Researcher: The surface this nanobody covers is a patch of beta strands and neighbouring loops on a T9SS type A sorting domain-containing protein from Ignavibacteria bacterium.

The target sequence is: MHQNYPNPFNPRTIINNELRIKNFVVLKVYDIAGREVATLVNDFMPAGKHEVEFNAADLPSGVYFYTLRVTSGQALKAGELEKTLRMVVVR

The starting nanobody is: QVQLQESGGGLVQAGGSLRLSCTTSGLTRGINVFSWFRQAPGEEREFVGAINRWVVKTDYADSVKGRFTISRDNAKNTFYLQMNSLKTEDTAVYYCAAGRNPGRPRSGDADYWGQGTQVTVSS

Folding the sequences together gives this model.
Amino acid sequence: MHQNYPNPFNPRTIINNELRIKNFVVLKVYDIAGREVATLVNDFMPAGKHEVEFNAADLPSGVYFYTLRVTSGQALKAGELEKTLRMVVVR
Amino acid sequence: QVQLQESGGGLVQAGGSLRLSCTTSGLTRGINVFSWFRQAPGEEREFVGAINRWVVKTDYADSVKGRFTISRDNAKNTFYLQMNSLKTEDTAVYYCAAGRNPGRPRSGDADYWGQGTQVTVSS
């Protein structure tokens, strides 16, 4: 998962991710207090490059964090990966 | 307390167009997808389409793809179903719904439902 672009943004940005194999993907947004504000993806995604266009029109200006979690197959056993990056909403 | 209210149903001739509205209130954290379902007499409720709250993404049942369009106006807390090239088979009660799972919504996956609005397509 790469840093979103543009950043800062108003109100749309692109979050890029690349999967080596098909995986279950959970992509969530949190505020600075760590409270979940949005779930962008909660589904299987095929191998390859993916662009997720996030529209933050319902969110106030501020700093947010987005976390991509990728798990192998349908189980939570092995291969779980998690990455968090910071983004700035300007409204 | 999330509330949904449909409007814009009615009688329309085949080949015509109709636009449904779903006004939302009390949207909370954890609502991530808005959808339309429909139910004809004696049939199970079927998925029509959905729009993601946060991602620029829409999804449609094959039976309506190319004819129906979902859109949303954040400022008005309203999402829409534009129905074009209507067929008699589109006759149903149409329901709007809101849910937490941004995957394709299905019956039983949405947390909140409207009361429904009748659409009747005459030949």

How do they meet?

Modeller: Every structure and binding effect here comes from computation, with nothing measured. Numbering is sequential along each chain, without an antibody scheme.

The binder's CDR2 residues W54, V55 and V56 lie along the target's V52 to N55 strand, and W54 reaches a largely hydrophobic patch formed by the target's A38, L40, F54 and L59. The binder's R53 and framework R72 form salt bridges with target D58. From CDR1 and CDR3, N32 and P102 meet the target around T39. Each step is compared with the baseline, the best design up to that point.

Researcher: What does W54R do in CDR2?

Modeller: It is a large predicted loss. Tryptophan rests against target A38, L40, F54, D58 and L59. Arginine keeps the backbone hydrogen bond to target N55 and adds bonds to the backbone of N55 and A57, but gives up L40 and D58. The binder's N32 also slips off target T39, and its V55 off target V52. Extra polar bonds apparently cannot replace an aromatic face on this patch.

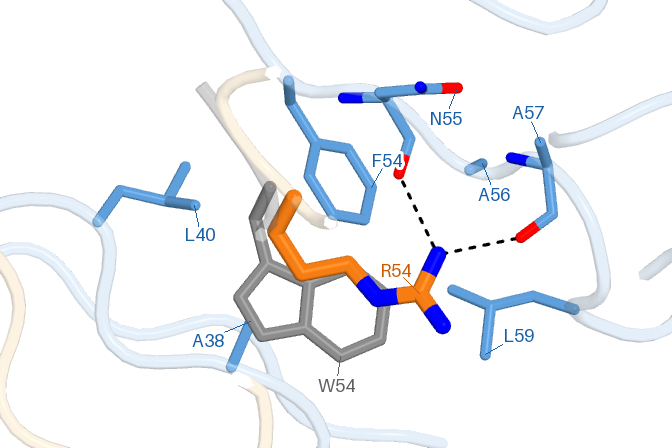
W54R beside target A38, L40, F54, N55 and L59, with the old side chain gray, the new one orange and target residues blue. The close-ups each come from a single predicted structure, whose polar contacts are dashed; the text counts only contacts that most of the models share.

Researcher: And N32Q, in CDR1?

Modeller: That mutation is predicted to be harmless, with no gain either, so the baseline stays. Asparagine sits against target T39 and hydrogen-bonds to its backbone, whereas the longer glutamine only grazes A38 and T39. A few contacts elsewhere go too, including the bond from binder N74 to target D58. Asparagine's hydrogen bond therefore seems dispensable.

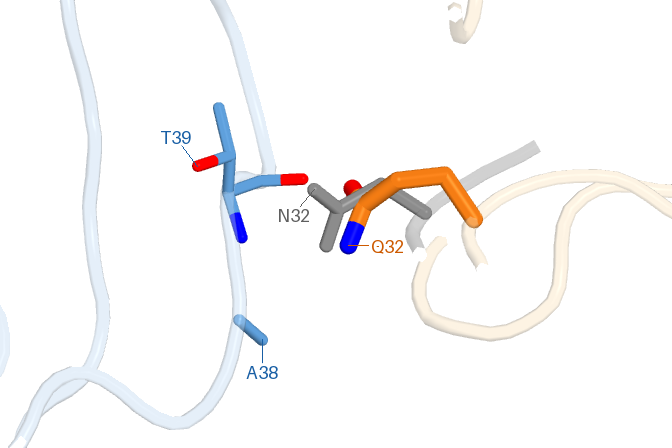
N32Q with target A38 and T39.

Researcher: How does V55L fare in CDR2?

Modeller: Predicted binding is weaker. Leucine touches target L40 and V52 just as valine does, and the binder's N52 and N101 even gain hydrogen bonds. However, the adjacent V56 loses its contact with target R12 and its backbone bond to target E53. The longer side chain may ease the loop away from the strand.

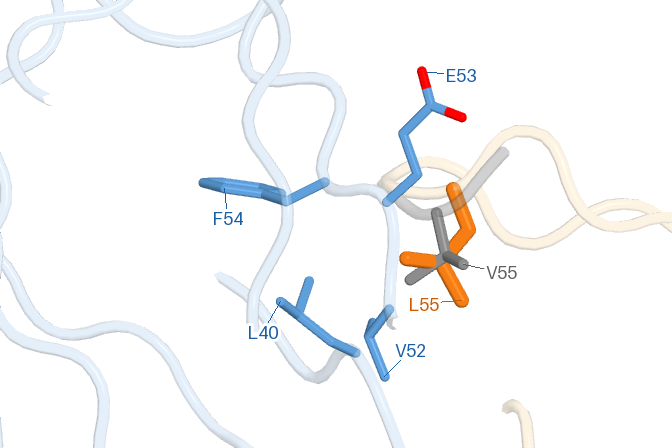
V55L among target L40, V52, E53 and F54.

Researcher: What about N32Y?

Modeller: It is predicted to diminish binding sharply. Tyrosine merely brushes target E36 and T39, and the bond to T39 is gone. Glutamine loses that bond without penalty, so bulk is the likelier cause. In keeping with that, the binder's P102 comes away from target V41 and N42, as though the ring disturbs the seating of CDR3.

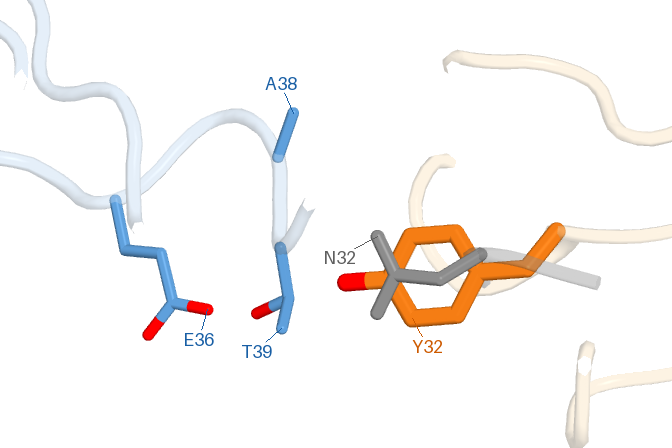
N32Y near target E36, A38 and T39.

Researcher: What happens with V55F?

Modeller: The predicted loss is large. Phenylalanine keeps valine's contacts with target L40 and V52 and reaches E53 as well, but binder V56 loses its hold on both R12 and E53, backbone bond included. The ring seems to make room for itself at its neighbour's expense.

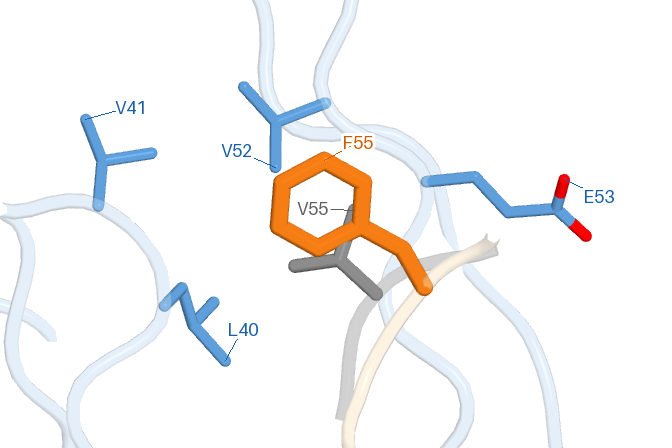
V55F with target L40, V41, V52 and E53.

Researcher: And V55Q at the same position?

Modeller: This is predicted to be harmful. Glutamine still touches target V52, but trades the nonpolar contact with L40 for a hydrogen bond to its backbone. Binder V56 again leaves target R12 and E53. Side chains longer than valine, whether polar or greasy, appear to fit poorly here.

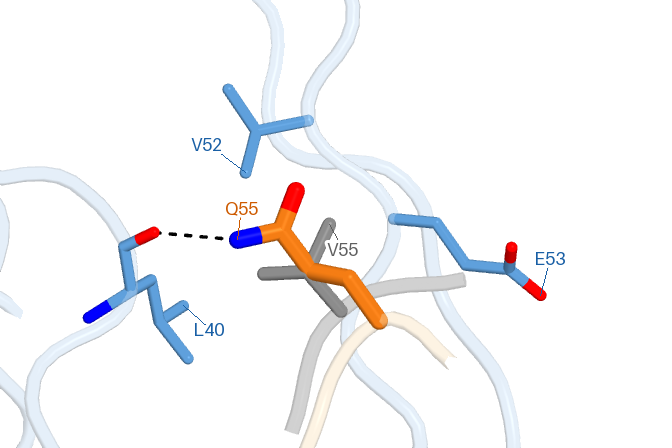
V55Q next to target L40, V52 and E53.

Researcher: What comes of W54Y?

Modeller: It is predicted to boost binding, and Y54 joins the baseline. Tyrosine keeps tryptophan's contacts with target A38, F54, D58 and L59, along with the backbone bond to N55, and drops only L40. Losing a contact does not explain a gain, though a single ring may settle into this patch more comfortably than a double one.

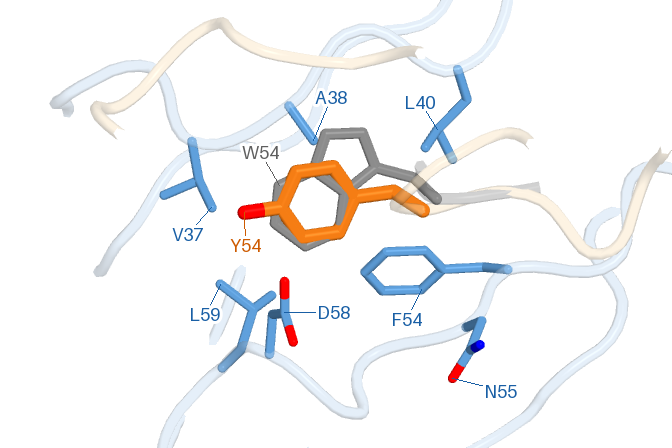
W54Y among target A38, L40, F54, N55, D58 and L59.

Researcher: On that baseline, what does R53T do in CDR2?

Modeller: It is predicted to be very harmful. Arginine lies against target D58 and forms a salt bridge with it. With threonine, no reliable arrangement of the complex emerges, so there are no new contacts to describe. Presumably a short, neutral side chain has neither the reach nor the charge to hold that aspartate.

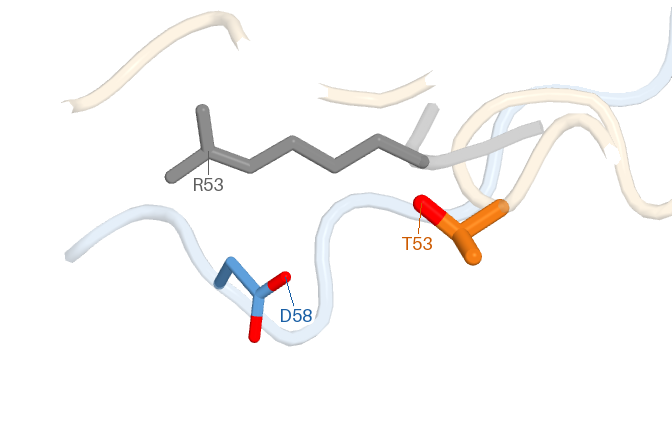
R53T with target D58.

Researcher: How about Y54E?

Modeller: Predicted binding is far weaker, and the nanobody can no longer be placed with confidence. Tyrosine's ring covers target A38, F54 and L59. Glutamate would put a negative charge on that nonpolar surface, close to the target's acidic D58, which is probably unfavorable on both grounds.

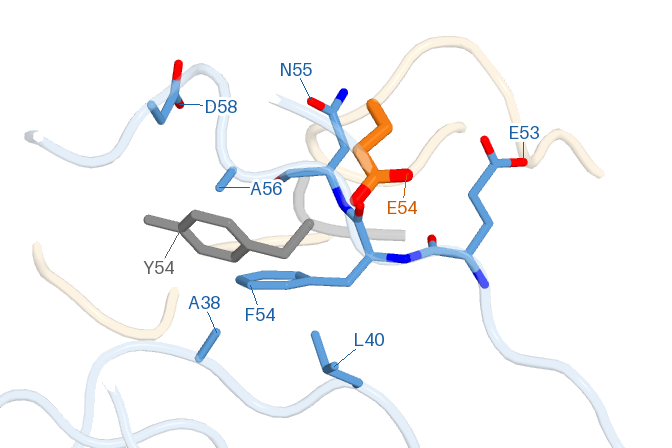
Y54E laid onto the baseline's pose, with target A38, L40, F54, N55 and D58.

Researcher: What is the effect of P102N in CDR3?

Modeller: A predicted loss. In this baseline, proline lies along target T39, L40, V41 and N42. Asparagine keeps only T39, adding a hydrogen bond to its backbone, while binder Y54 loses touch with target D58. Proline restricts its own backbone, so it may be shaping the loop as well as supplying a compact nonpolar surface.

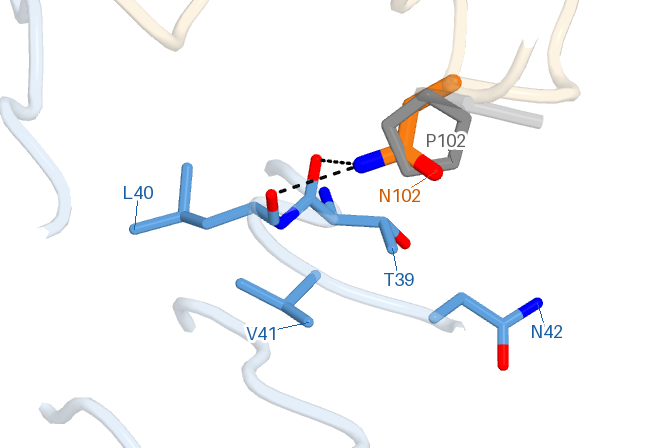
P102N along target T39, L40, V41 and N42.

Researcher: And its neighbour, with N101V?

Modeller: Predicted binding is essentially unchanged, and the mutation is not carried forward. Asparagine and valine both just skim target N42, and the only other difference is that binder P102 leaves target L40. Position 101 appears to contribute little in this baseline.

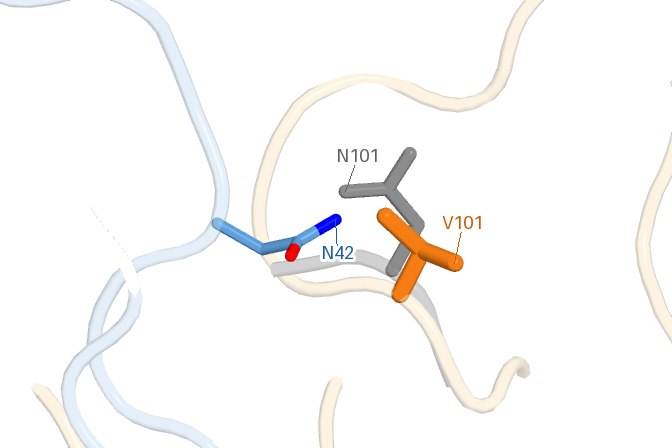
N101V near target N42.

Researcher: What does N52L do in CDR2?

Modeller: It is predicted to be helpful, so the baseline now carries L52 and Y54. Neither asparagine nor leucine makes a lasting contact with the target here. Elsewhere, binder N101 gains a hydrogen bond to target N42, while P102 lets go of L40 and V41 but keeps T39 and N42. The effect looks indirect, perhaps through how the binder's loops sit together, but the contacts do not settle the cause.

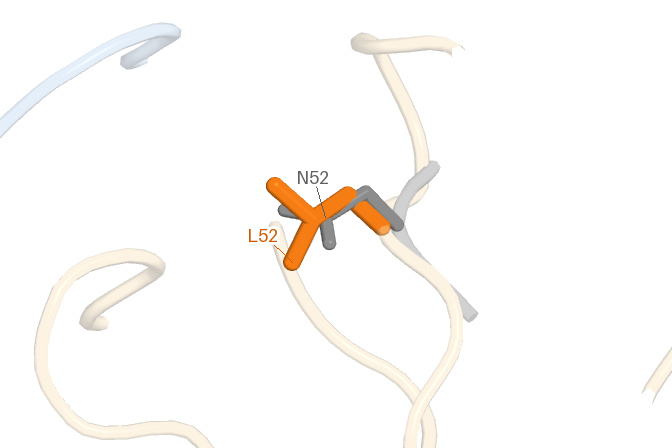
N52L, with no target residue close enough to be drawn.

Researcher: From there, how does Y54S turn out?

Modeller: It is predicted to diminish binding greatly. Tyrosine's contacts with target A38, F54, D58 and L59 give way to a complex too uncertain to interpret. Serine retains a hydroxyl but is far too small to cover the same area, which suggests that the ring is what matters.

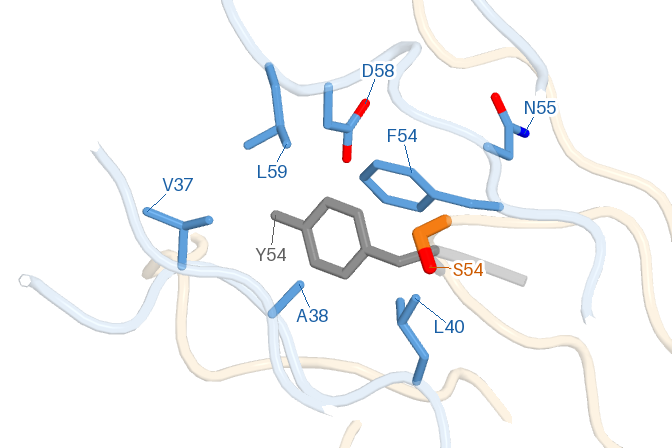
Y54S laid onto the baseline's pose, with target A38, F54, D58 and L59.

Researcher: What about Y54W, with L52 now present?

Modeller: Predicted binding is weaker. Tryptophan keeps all of tyrosine's contacts and regains target L40, but binder R53 no longer lies snugly against target D58, although their salt bridge remains. Tyrosine thus beats tryptophan with either residue at binder position 52. The larger ring may slightly displace the adjacent arginine.

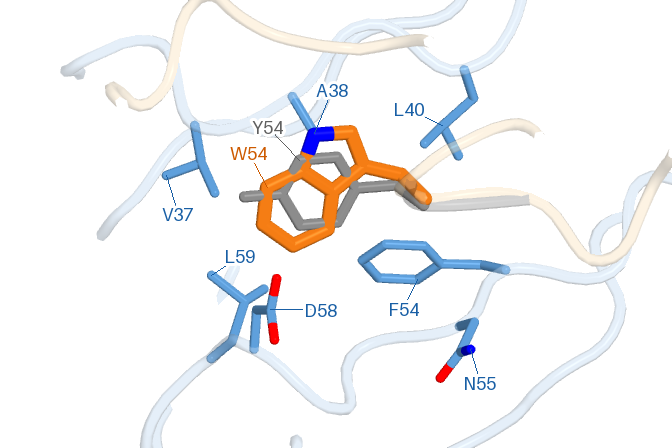
Y54W among target A38, L40, F54, N55, D58 and L59.

Researcher: What happens with P102Y?

Modeller: That is a large predicted loss. Proline touches target T39 and N42, whereas tyrosine, like asparagine before it, holds only T39 and bonds to its backbone. Three other binder residues lose interactions: N32 its packing on target T39, Y54 its contact with D58, and N101 its bond to N42. Added bulk probably compounds the cost of removing proline.

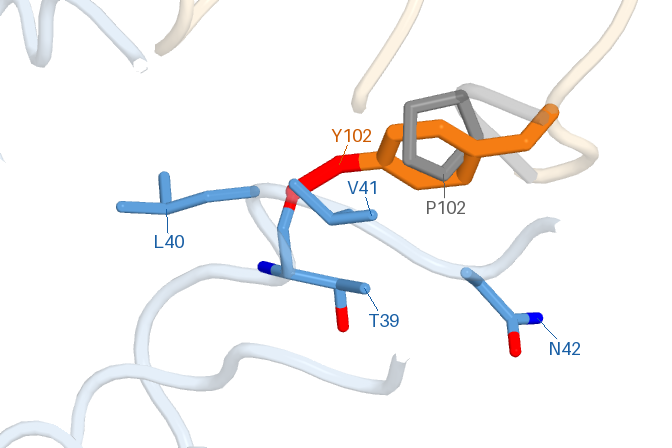
P102Y along target T39, L40, V41 and N42.

Researcher: And V55I?

Modeller: It is predicted to be harmful. Isoleucine preserves valine's contacts with target L40 and V52, binder V56 keeps its partners, and Y54 even picks up target L40. The contacts do not account for the result. Still, every replacement tried here is larger than valine and does worse, which suggests a tight limit on size.

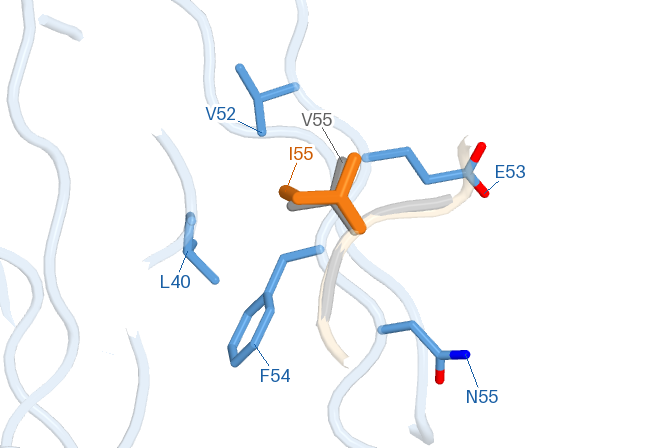
V55I with target L40, V52, E53, F54 and N55.

Researcher: What does Y54F do?

Modeller: The mutation is predicted to be harmless, but it offers no advantage and tyrosine stays. Phenylalanine makes the same contacts with target A38, F54, D58 and L59 and the same backbone bond to N55. Since the two residues differ only by the hydroxyl, that group seems to add little.

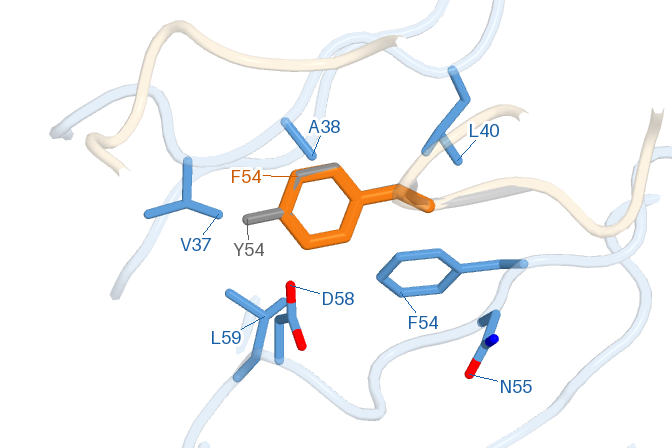
Y54F among target A38, F54, N55, D58 and L59.

Researcher: How does R53Q compare with the baseline?

Modeller: It is predicted to diminish binding. Arginine's salt bridge and packing with target D58 shrink to a neutral hydrogen bond. Binder Y54 loses D58, and framework N74 moves against D58 while giving up its bond to the backbone of target A57. The drop is smaller than with threonine, plausibly because glutamine can still reach the aspartate, though without a complementary charge.

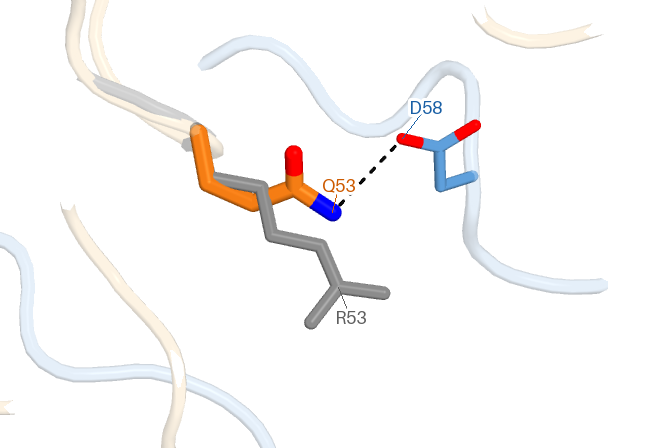
R53Q with target D58.

Researcher: Which design is best overall?

Modeller: The one carrying N52L and W54Y. Its predicted binding is far stronger than that of the starting design, and its interface is modelled with confidence.

Its sequence is: QVQLQESGGGLVQAGGSLRLSCTTSGLTRGINVFSWFRQAPGEEREFVGAILRYVVKTDYADSVKGRFTISRDNAKNTFYLQMNSLKTEDTAVYYCAAGRNPGRPRSGDADYWGQGTQVTVSS

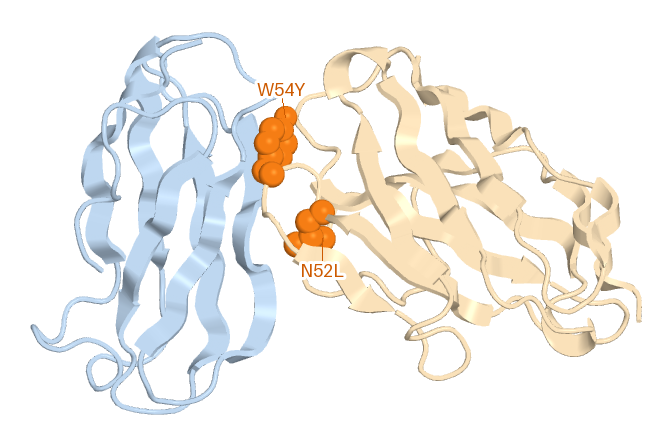
The final complex, with the target pale blue, the binder pale orange and the side chains that differ from the start shown as orange spheres.

Researcher: So what does this target want from a binder?

Modeller: The predictions favor an interface centred on CDR2. Binder position 54 does best with a single aromatic ring, tyrosine or phenylalanine, over target A38, F54 and L59. Position 53 favors arginine against target D58, and position 55 favors valine against target L40 and V52, beside the backbone bond from binder V56 to target E53. Leucine at binder position 52 seems to help indirectly, and proline is preferred at 102, against target T39 and N42.

The final model also has salt bridges from binder R29, R72 and R104 to target D31, D58 and D43 respectively, though no step tests them. Glutamine at binder position 32 and valine at 101 are tolerated in the designs where they are tried.

The predictions argue against charged or small residues at binder position 54, anything larger than valine at 55, removing the positive charge at 53, and bulky rings at 32 or 102. On this surface, a new hydrogen bond or extra contact seldom appears to make up for a poorer fit.